# A nanobody interface on a Micromonospora DUF4177 protein

The nanobody covers a surface built mainly from two neighbouring loops of a DUF4177 domain-containing protein from Micromonospora. One loop carries a tryptophan among histidine, serine and glycine residues, and the other presents an aspartate, a glycine and a histidine.

Target sequence: MSLVSPQQLAQERVVSADAILGGQVDLRAYPHRHLVVTAKHSWGRSGFRPLMEAVEHLSNYGWELVNVTSVGDGHHLYAAMRRSA

Starting nanobody: QVQLVESGGGLVQAGGSLRLSCAASGFTSRYSRMAWFRRAPGKEREFVAYILLYGGATEYTDSVKGRFTISRDHAKNTVSLQMNSLRPEDTAVYYCAKRDLLDPDDKPYWGQGTRVTVSA

Predicted structure:
């Protein structure tokens, strides 16, 4: 049981790439034009891998990548996404 | 070609300290993940610590938290492991490893290792 709360998602506007790729995120009721997808680096896996896979997945559902950035110590990556049209 | 050379190993009494260094040459970028692993006699290689060169994020295995510190020196293209409060169970060959975010194969590179012996 791991579906991301739609209410919490709408409040925070941030969701992990792994949650998207794991089918734990339903964006049909998400009310905003923008969303942040996050991923983190580890020794075993670059955070870019799940992040960009999630970006490609979302692009099939009308989302476009705006920017990828990192702040602070570089532990996390953030992809700003926007609904097309 | 990437080459990793470890140094700083040796014999030390329990409770003592050592500082290991890993010099990286060749194909190195600030987007590299660098790590220390160790192999004790008769055991598999185990993760000790890593550092993301971009931004400096770190992670440690539980058994070394509070005692070991991984750090980077951008000016010298080196990564170090400060080992304090050493215990006999820290005895191992310590390896430096690197993965580069720009490498499409995400291929790990390994150094030859430096031996650390902690006497009781």
């Amino acid at each position: 049981m791991s579906l991301v709360s739609p209410q919490q998602l709408a409040q925070e506007r941030v969701v992990s790439a792994d949650a998207i790729l794991g089918g734990q995120v339903d964006l049909r009721a998400y009310p905003h034009r923008h969303l942040v997808v996050t991923a983190k680096h580890s020794w075993g896996r670059s955070g870019f891998r799940p992040l960009m896979e999630a970006v490609e997945h979302l692009s099939n559902y009308g989302w476009e990548l705006v920017n990828v950035t990192s702040v602070g110590d570089g532990h996390h990556l953030y992809a700003a996404m926007r609904r097309s049209a | 070609q990437v080459q990793l050379v470890e140094s700083g190993g040796g014999l030390v009494q329990a409770g003592g300290s050592l500082r290991l260094s890993c010099a990286a040459s060749g194909f190195t970028s600030r987007y590299s993940r660098m790590a220390w692993f160790r192999r004790a006699p008769g055991k598999e290689r185990e993760f000790v610590a890593y550092i993301l060169l971009y931004g400096g994020a770190t992670e440690y295995t539980d058994s070394v938290k509070g005692r070991f510190t991984i750090s980077r020196d951008h000016a010298k293209n080196t990564v170090s492991l400060q080992m304090n409060s050493l215990r006999p169970e820290d005895t191992a060959v310590y390896y430096c490893a690197k993965r580069d975010l720009l490498d499409p194969d995400d291929k790990p590179y390994w150094g030859q290792g430096t031996r650390v012996t902690v006497s009781a």

Structures and outcomes here are computed rather than measured, with each effect reflecting how a predicted interface is rated. Numbering runs sequentially along each chain, and residues belong to the nanobody unless marked as the target's.

At the start, Arg33, Ala35, Phe37, Tyr50, Ala97 and Arg99 surround target Trp43, while CDR2 reaches target Asp73, Gly74 and His75. Each mutant is built from and compared with the working design, the best one so far.

## The base of CDR3 and the tryptophan pocket

Lys98→Arg changes a CDR3 residue that only grazes target Trp43. The modelled interaction gets stronger, and the swap enters the working design. Arg98 is just as peripheral, but Leu101 gains a backbone hydrogen bond to target Ser46, and Leu102 settles against target Phe48. The benefit is probably indirect, through the way CDR3 sits.

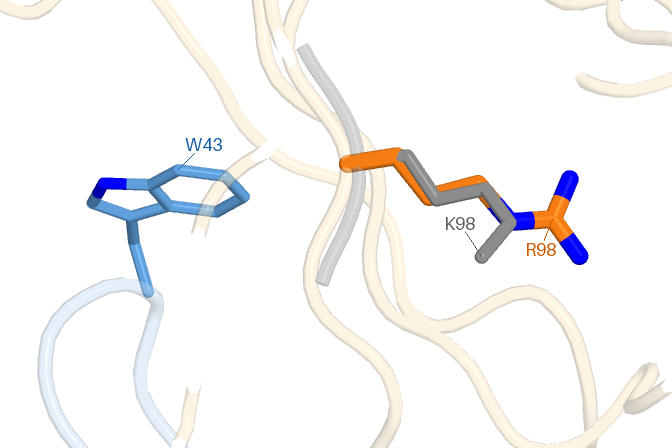
Lys98→Arg beside target Trp43, with the old side chain in gray, the new one in orange and the target in blue. Only one of the repeated predictions is pictured each time, with dashes for its possible hydrogen bonds; only those that persist from model to model count as bonds in the text.

Arg33→Trp + Tyr50→Gln + Arg99→Tyr replaces a residue in each CDR. All three lie against target Trp43, and together they hydrogen-bond to the target backbone from His41 to Gly44. The result is a far weaker modelled interaction, with no reliable placement of the nanobody. Reshaping so much of the pocket at once plausibly spoils its fit, though no single swap can be blamed.

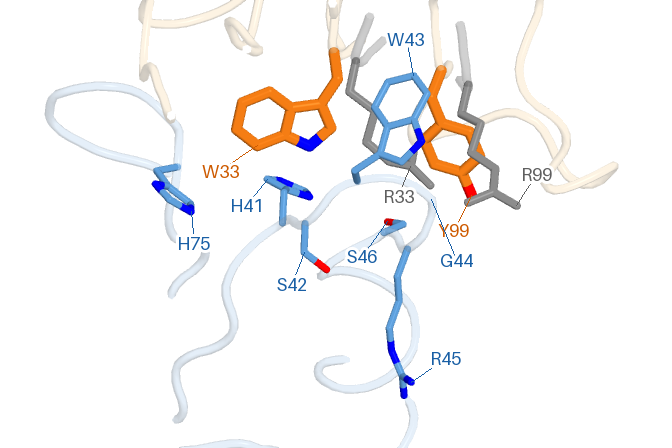
Arg33→Trp and Arg99→Tyr with the target loop from His41 to Ser46 and target His75.

Leu52→Thr + Asp106→Arg alters a CDR2 leucine resting on target His41 and Gly74, and a CDR3 aspartate that skims target Gly44, Arg45 and Ser46. The modelled interaction weakens sharply, and the pose is uncertain. Lost nonpolar contact could be responsible, as could a new positive charge near target Arg45.

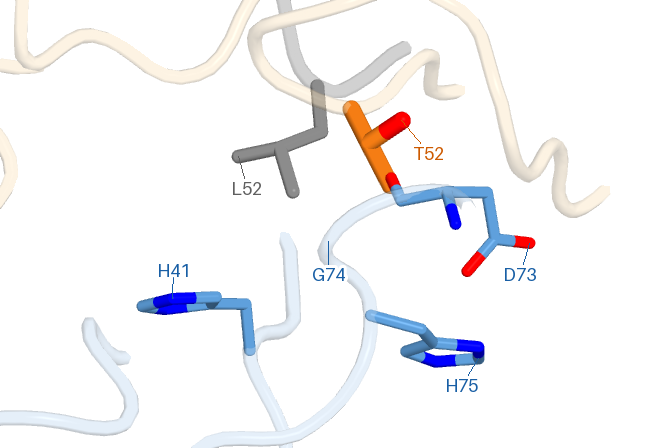
Leu52→Thr, laid onto the working design's pose, near target His41, Asp73, Gly74 and His75.

## CDR1 and its neighbours along the tryptophan loop

In Arg33→Lys + Asp106→Tyr, the outgoing arginine hydrogen-bonds to the backbone of target Ser42 and Trp43, while the aspartate sits at the edge of the same loop. This mutant's modelled interaction is much weaker, and its contacts cannot be read with confidence. Keeping a positive charge at position 33 is evidently not enough to carry the pair, and the lost aspartate may matter in its own right.

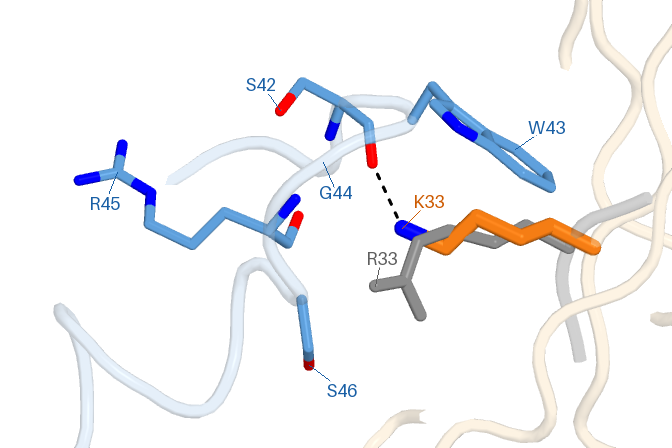
Arg33→Lys alongside the target stretch from Ser42 to Ser46.

Arg33→Gly + Gly56→Pro + Leu101→Val involves the same arginine, a glycine brushing target Asp73, and a leucine that contacts target His41, Ser46 and Phe48. A large loss in the modelled interaction follows, with no dependable pose. The smaller side chains may leave gaps over the target loop, and proline may restrict the CDR2 backbone where glycine lets it turn freely.

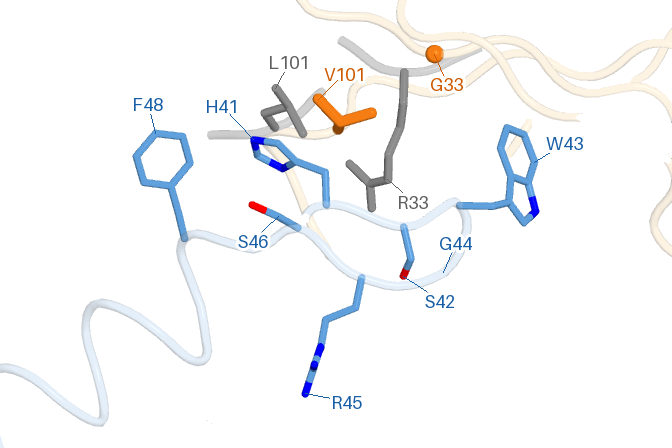
Leu101→Val and Arg33→Gly near target His41, Trp43, Ser46 and Phe48.

Arg33→Met + Met34→Lys + Ala35→Asp rewrites a run of CDR1 in which Arg33 and Ala35 press on target Trp43 and Met34 hardly reaches it. The modelled interaction becomes far weaker, and no clear arrangement emerges. Asp35 is a reasonable suspect, since burying a carboxylate against an indole ring costs it its surrounding water, but the swaps are not separated.

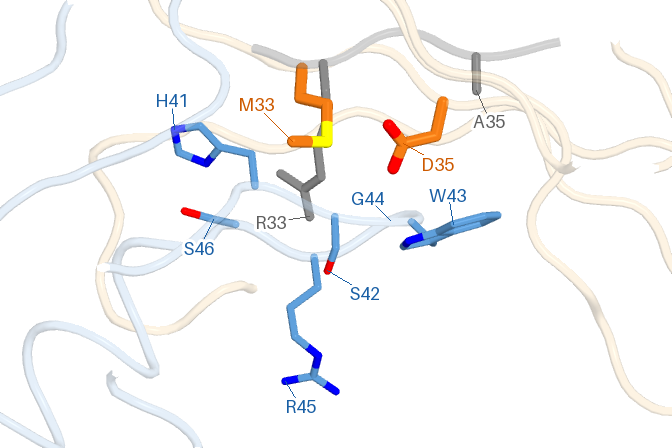
Arg33→Met and Ala35→Asp around target Trp43 and its neighbours from His41 to Ser46.

Arg33→Ser + Arg98→Lys shortens the side chain that bonds to target Ser42 and Trp43, and restores lysine at the fringe of the pocket. Here the modelled interaction is weaker, and the placement is unreliable. The reversal presumably gives up the earlier gain at position 98, and serine may cover too little of the tryptophan.

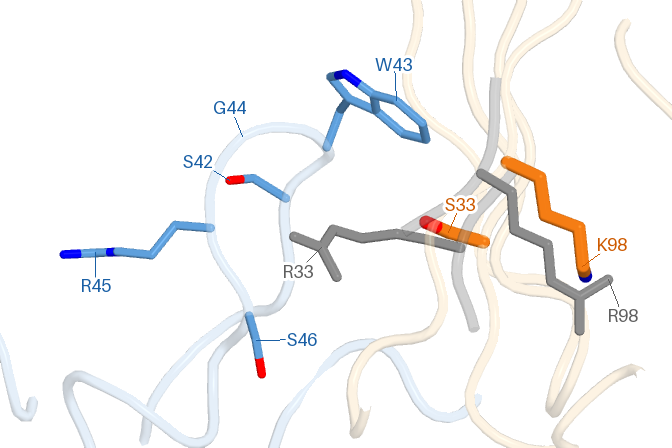
Arg33→Ser and Arg98→Lys with target residues Ser42 to Ser46.

Arg33→Met + Leu52→Gly + Arg98→Lys changes both of those arginines near target Trp43 and removes the leucine side chain lying on target His41 and Gly74. The modelled interaction falls off steeply, leaving no trustworthy contacts. Glycine probably leaves a hollow in the CDR2 surface, adding to any cost of Lys98. The effect of methionine cannot be judged in this company.

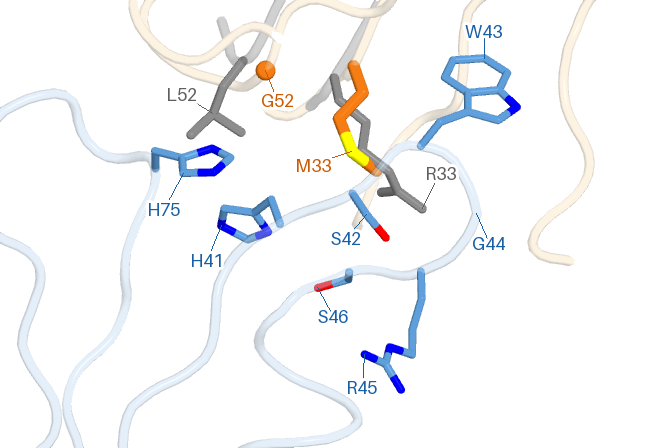
Arg33→Met and Leu52→Gly near target His41, Ser42, Trp43 and His75.

## The CDR2 and CDR3 flanks

Ala57→Lys + Asp106→Tyr acts on both flanks. Ala57 shares a backbone-to-backbone hydrogen bond with target Asp73 and nestles against it and target His75, while Asp106 lightly meets target Gly44 to Ser46. The modelled interaction is far weaker, and the pose is unresolved. Lysine might seem suited to a nearby aspartate, but any such benefit is hidden. Both mutants carrying Tyr106 fare badly, which casts suspicion on that swap.

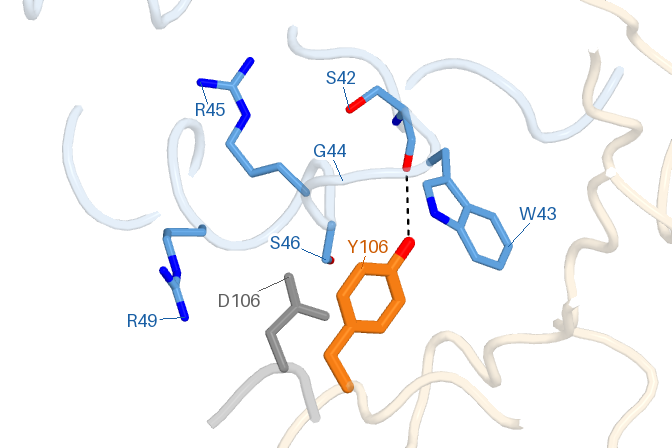
Asp106→Tyr beside target Gly44, Arg45, Ser46 and Arg49.

Arg33→Tyr + Leu101→His puts rings in place of the arginine on target Ser42 and Trp43 and the leucine on target His41, Ser46 and Phe48. The modelled interaction weakens. Tyr33 hydrogen-bonds to target His75 and the backbone of target His41, His101 bonds to the backbone of target Ser42 and Trp43, and Pro108 meets that tryptophan. However, Tyr50 loses its hold on target His41 and Ser42, and Leu52 leaves target His41. The new contacts seem to come at the expense of useful old ones.

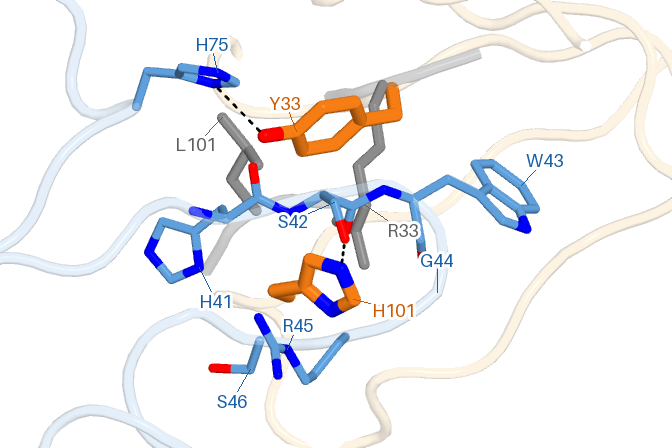
Arg33→Tyr and Leu101→His with target His41 to Ser46 and His75, the old binder laid onto the new pose.

Arg33→Ala + Leu52→Pro trims the arginine covering target Trp43 and replaces the leucine touching target His41 and Gly74. The pair greatly weakens the modelled interaction, and the nanobody finds no convincing position. Proline lacks both a backbone NH and leucine's reach, so it may distort CDR2 while alanine leaves the pocket more open.

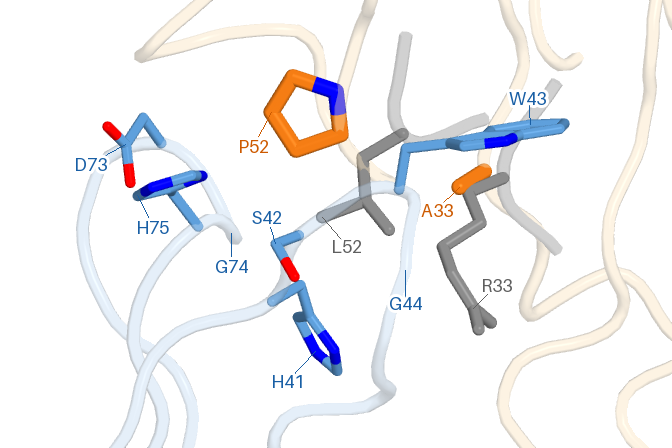
Arg33→Ala and Leu52→Pro with target His41 to Gly44 and Asp73 to His75.

Arg33→Thr + Leu52→Val + Arg99→Glu exchanges both arginines that bond to the target backbone around Trp43, along with the leucine beside target His41. A weaker modelled interaction results, without a pose firm enough to inspect. Glutamate cannot donate hydrogen bonds to backbone carbonyls as Arg99 can, which may account for part of the loss.

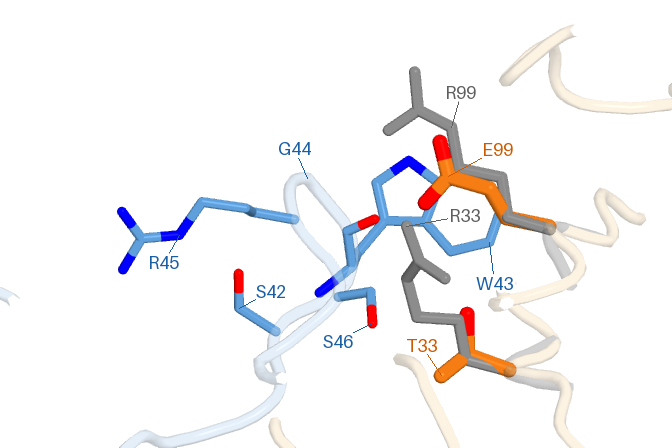
Arg99→Glu and Arg33→Thr, laid onto the working design's pose, beside target Ser42 to Ser46.

Asp106→Ile changes only the aspartate that has glancing contact with target Gly44, Arg45 and Ser46. The modelled interaction gets weaker, and the pose becomes doubtful. This isolates position 106 as important despite its sparse contacts. With target Arg45 and Arg49 nearby, a negative charge probably suits this edge better than a hydrocarbon does.

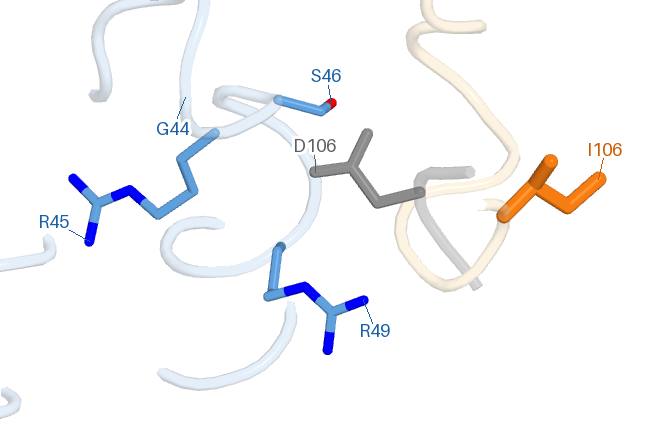
Asp106→Ile, laid onto the working design's pose, near target Gly44, Arg45, Ser46 and Arg49.

## The pocket wall and its periphery

Arg33→Thr + Arg98→Tyr replaces one arginine bonded to target Ser42 and Trp43 and another that scarcely reaches the tryptophan. The modelled interaction comes out weaker. Thr33 still leans on target Trp43 without the hydrogen bonds, and Tyr98 remains marginal. Elsewhere, Tyr31 meets target Phe48, Tyr50 hydrogen-bonds to target His75, and Asp106 forms a salt bridge with target Arg49. Threonine's limited coverage or the loss of Arg98 may outweigh these additions.

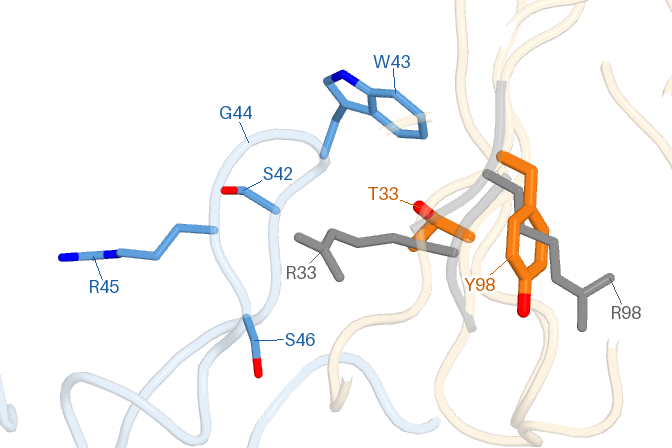
Arg33→Thr and Arg98→Tyr by the target loop from Ser42 to Ser46.

Arg33→Met + Tyr54→Lys + Pro108→Ala again removes the arginine on target Ser42 and Trp43, together with a tyrosine skirting target Asp73 and Gly74 and a proline grazing target Trp43. The modelled interaction strengthens, and all three swaps join the working design. Met33 lies against target Ser42 and Trp43, while Lys54 and Ala108 stay peripheral. The Tyr31, Tyr50 and Asp106 contacts of the previous mutant reappear, so they alone cannot explain the gain. Arginine's hydrogen bonds at position 33 prove dispensable here, perhaps because a nonpolar side chain suits the indole, although the credit belongs to the set.

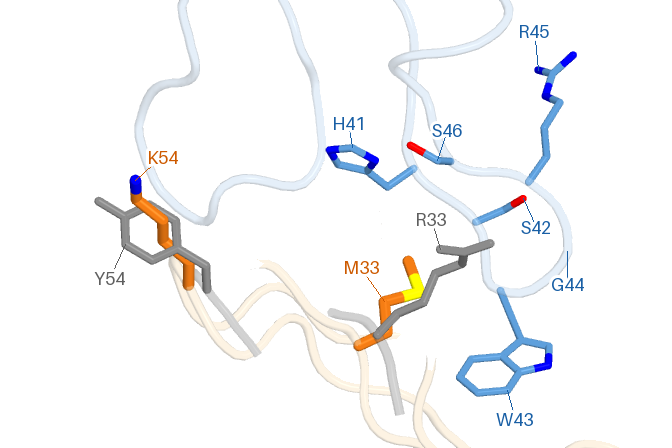
Arg33→Met and Tyr54→Lys with target residues His41 to Ser46.

Arg30→Ile + Met33→Ile alters a CDR1 residue with no lasting target contact and the methionine now resting on target Ser42 and Trp43. The modelled interaction grows stronger again, and both swaps are kept. Ile33 touches the same residues as methionine, and Ile30 has no stable partner. A stiffer, branched side chain might make a better pocket wall, but the contacts do not explain the gain or show which swap provides it.

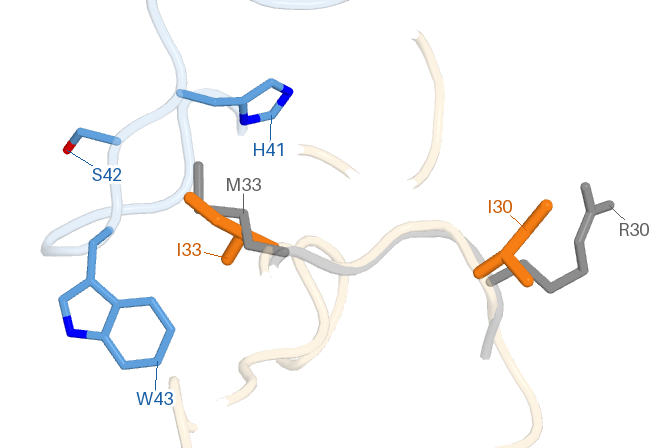
Met33→Ile and Arg30→Ile with target His41, Ser42 and Trp43.

## CDR3 across the target loop and helix

Leu101→Tyr + Asp103→Trp + Asp106→Gln replaces the leucine on target His41 and Ser46 and two aspartates near target Arg49. Asp103 only brushes that arginine, whereas Asp106 forms the salt bridge. The modelled interaction is much weaker. Tyr101 keeps contact with target His41 and the backbone bond to target Ser46, but neither Trp103 nor Gln106 holds on to the target. Also gone are Tyr31's contact with target Phe48 and the backbone bonds of Ala57 to target Asp73 and Pro104 to target Arg49. Removing charge while adding bulk probably unsettles CDR3, with effects across the interface.

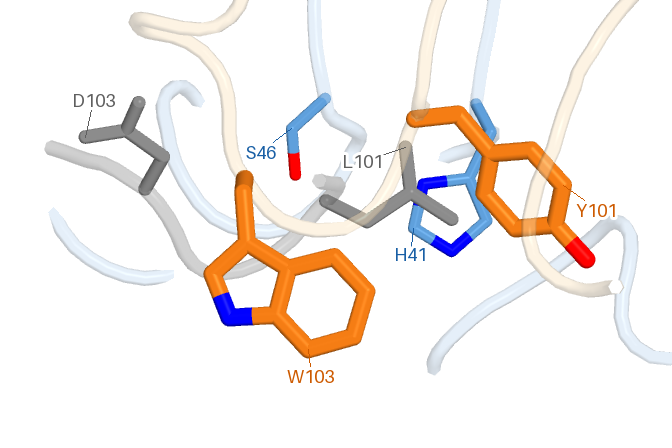
Leu101→Tyr and Asp103→Trp with target His41 and Ser46.

Ala57→Tyr + Arg99→Phe changes the alanine against target Asp73 and His75 and the arginine that both flanks target Trp43 and bonds to its backbone. The modelled interaction loses strength, so the working design stands. Tyr57 preserves alanine's contacts. Phe99 spreads over target Trp43 to Ser46 but cannot supply the hydrogen bond, and Tyr50 loses its bonds to target His41 and His75 and its contact with target Ser42. Broader packing appears to be a poor trade for these polar links.

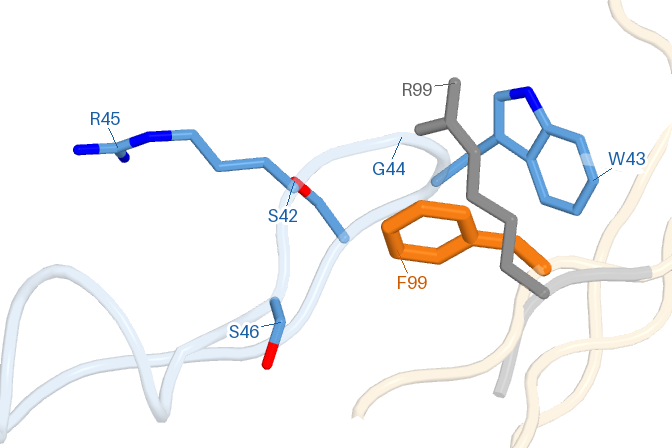
Arg99→Phe against the target segment from Ser42 to Ser46.

## The whole interface

The best design overall carries Arg30→Ile + Arg33→Ile + Tyr54→Lys + Lys98→Arg + Pro108→Ala. Its modelled interaction is far stronger than that of the starting nanobody, and its interface is predicted with moderate confidence.

Final nanobody: QVQLVESGGGLVQAGGSLRLSCAASGFTSIYSIMAWFRRAPGKEREFVAYILLKGGATEYTDSVKGRFTISRDHAKNTVSLQMNSLRPEDTAVYYCARRDLLDPDDKAYWGQGTRVTVSA

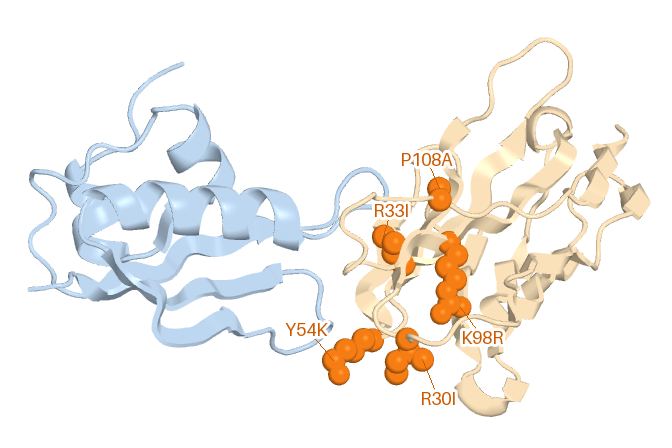
The whole final complex, with the target in pale blue, the nanobody in pale orange and the side chains that differ from the start as orange spheres.

The predictions favor a largely nonpolar pocket for target Trp43, lined by Ile33, Ala35, Phe37, Tyr50, Ala97, Ala108 and Trp110. Position 33 holds methionine or isoleucine in the best designs, though neither is tested alone. Around the pocket, the favored side chains donate hydrogen bonds: Arg99 to the backbone of target Trp43, and Tyr50 to the backbone of target His41, with a further bond to target His75. Arginine is preferred to lysine at position 98, apparently as support for CDR3.

On the flanks, the predictions favor leucine at positions 52 and 101 against target His41, Tyr31 and Leu102 over target Phe48, the backbone of residue 57 paired with target Asp73, and an acidic residue 106 facing target Arg49. They disfavor replacing Asp106, the one loss traced to a single swap. On the less direct evidence of combined swaps, they also argue against a charge at position 35, a shorter side chain or proline at position 52, and rings at positions 99 or 101 that add bulk while existing hydrogen bonds are lost.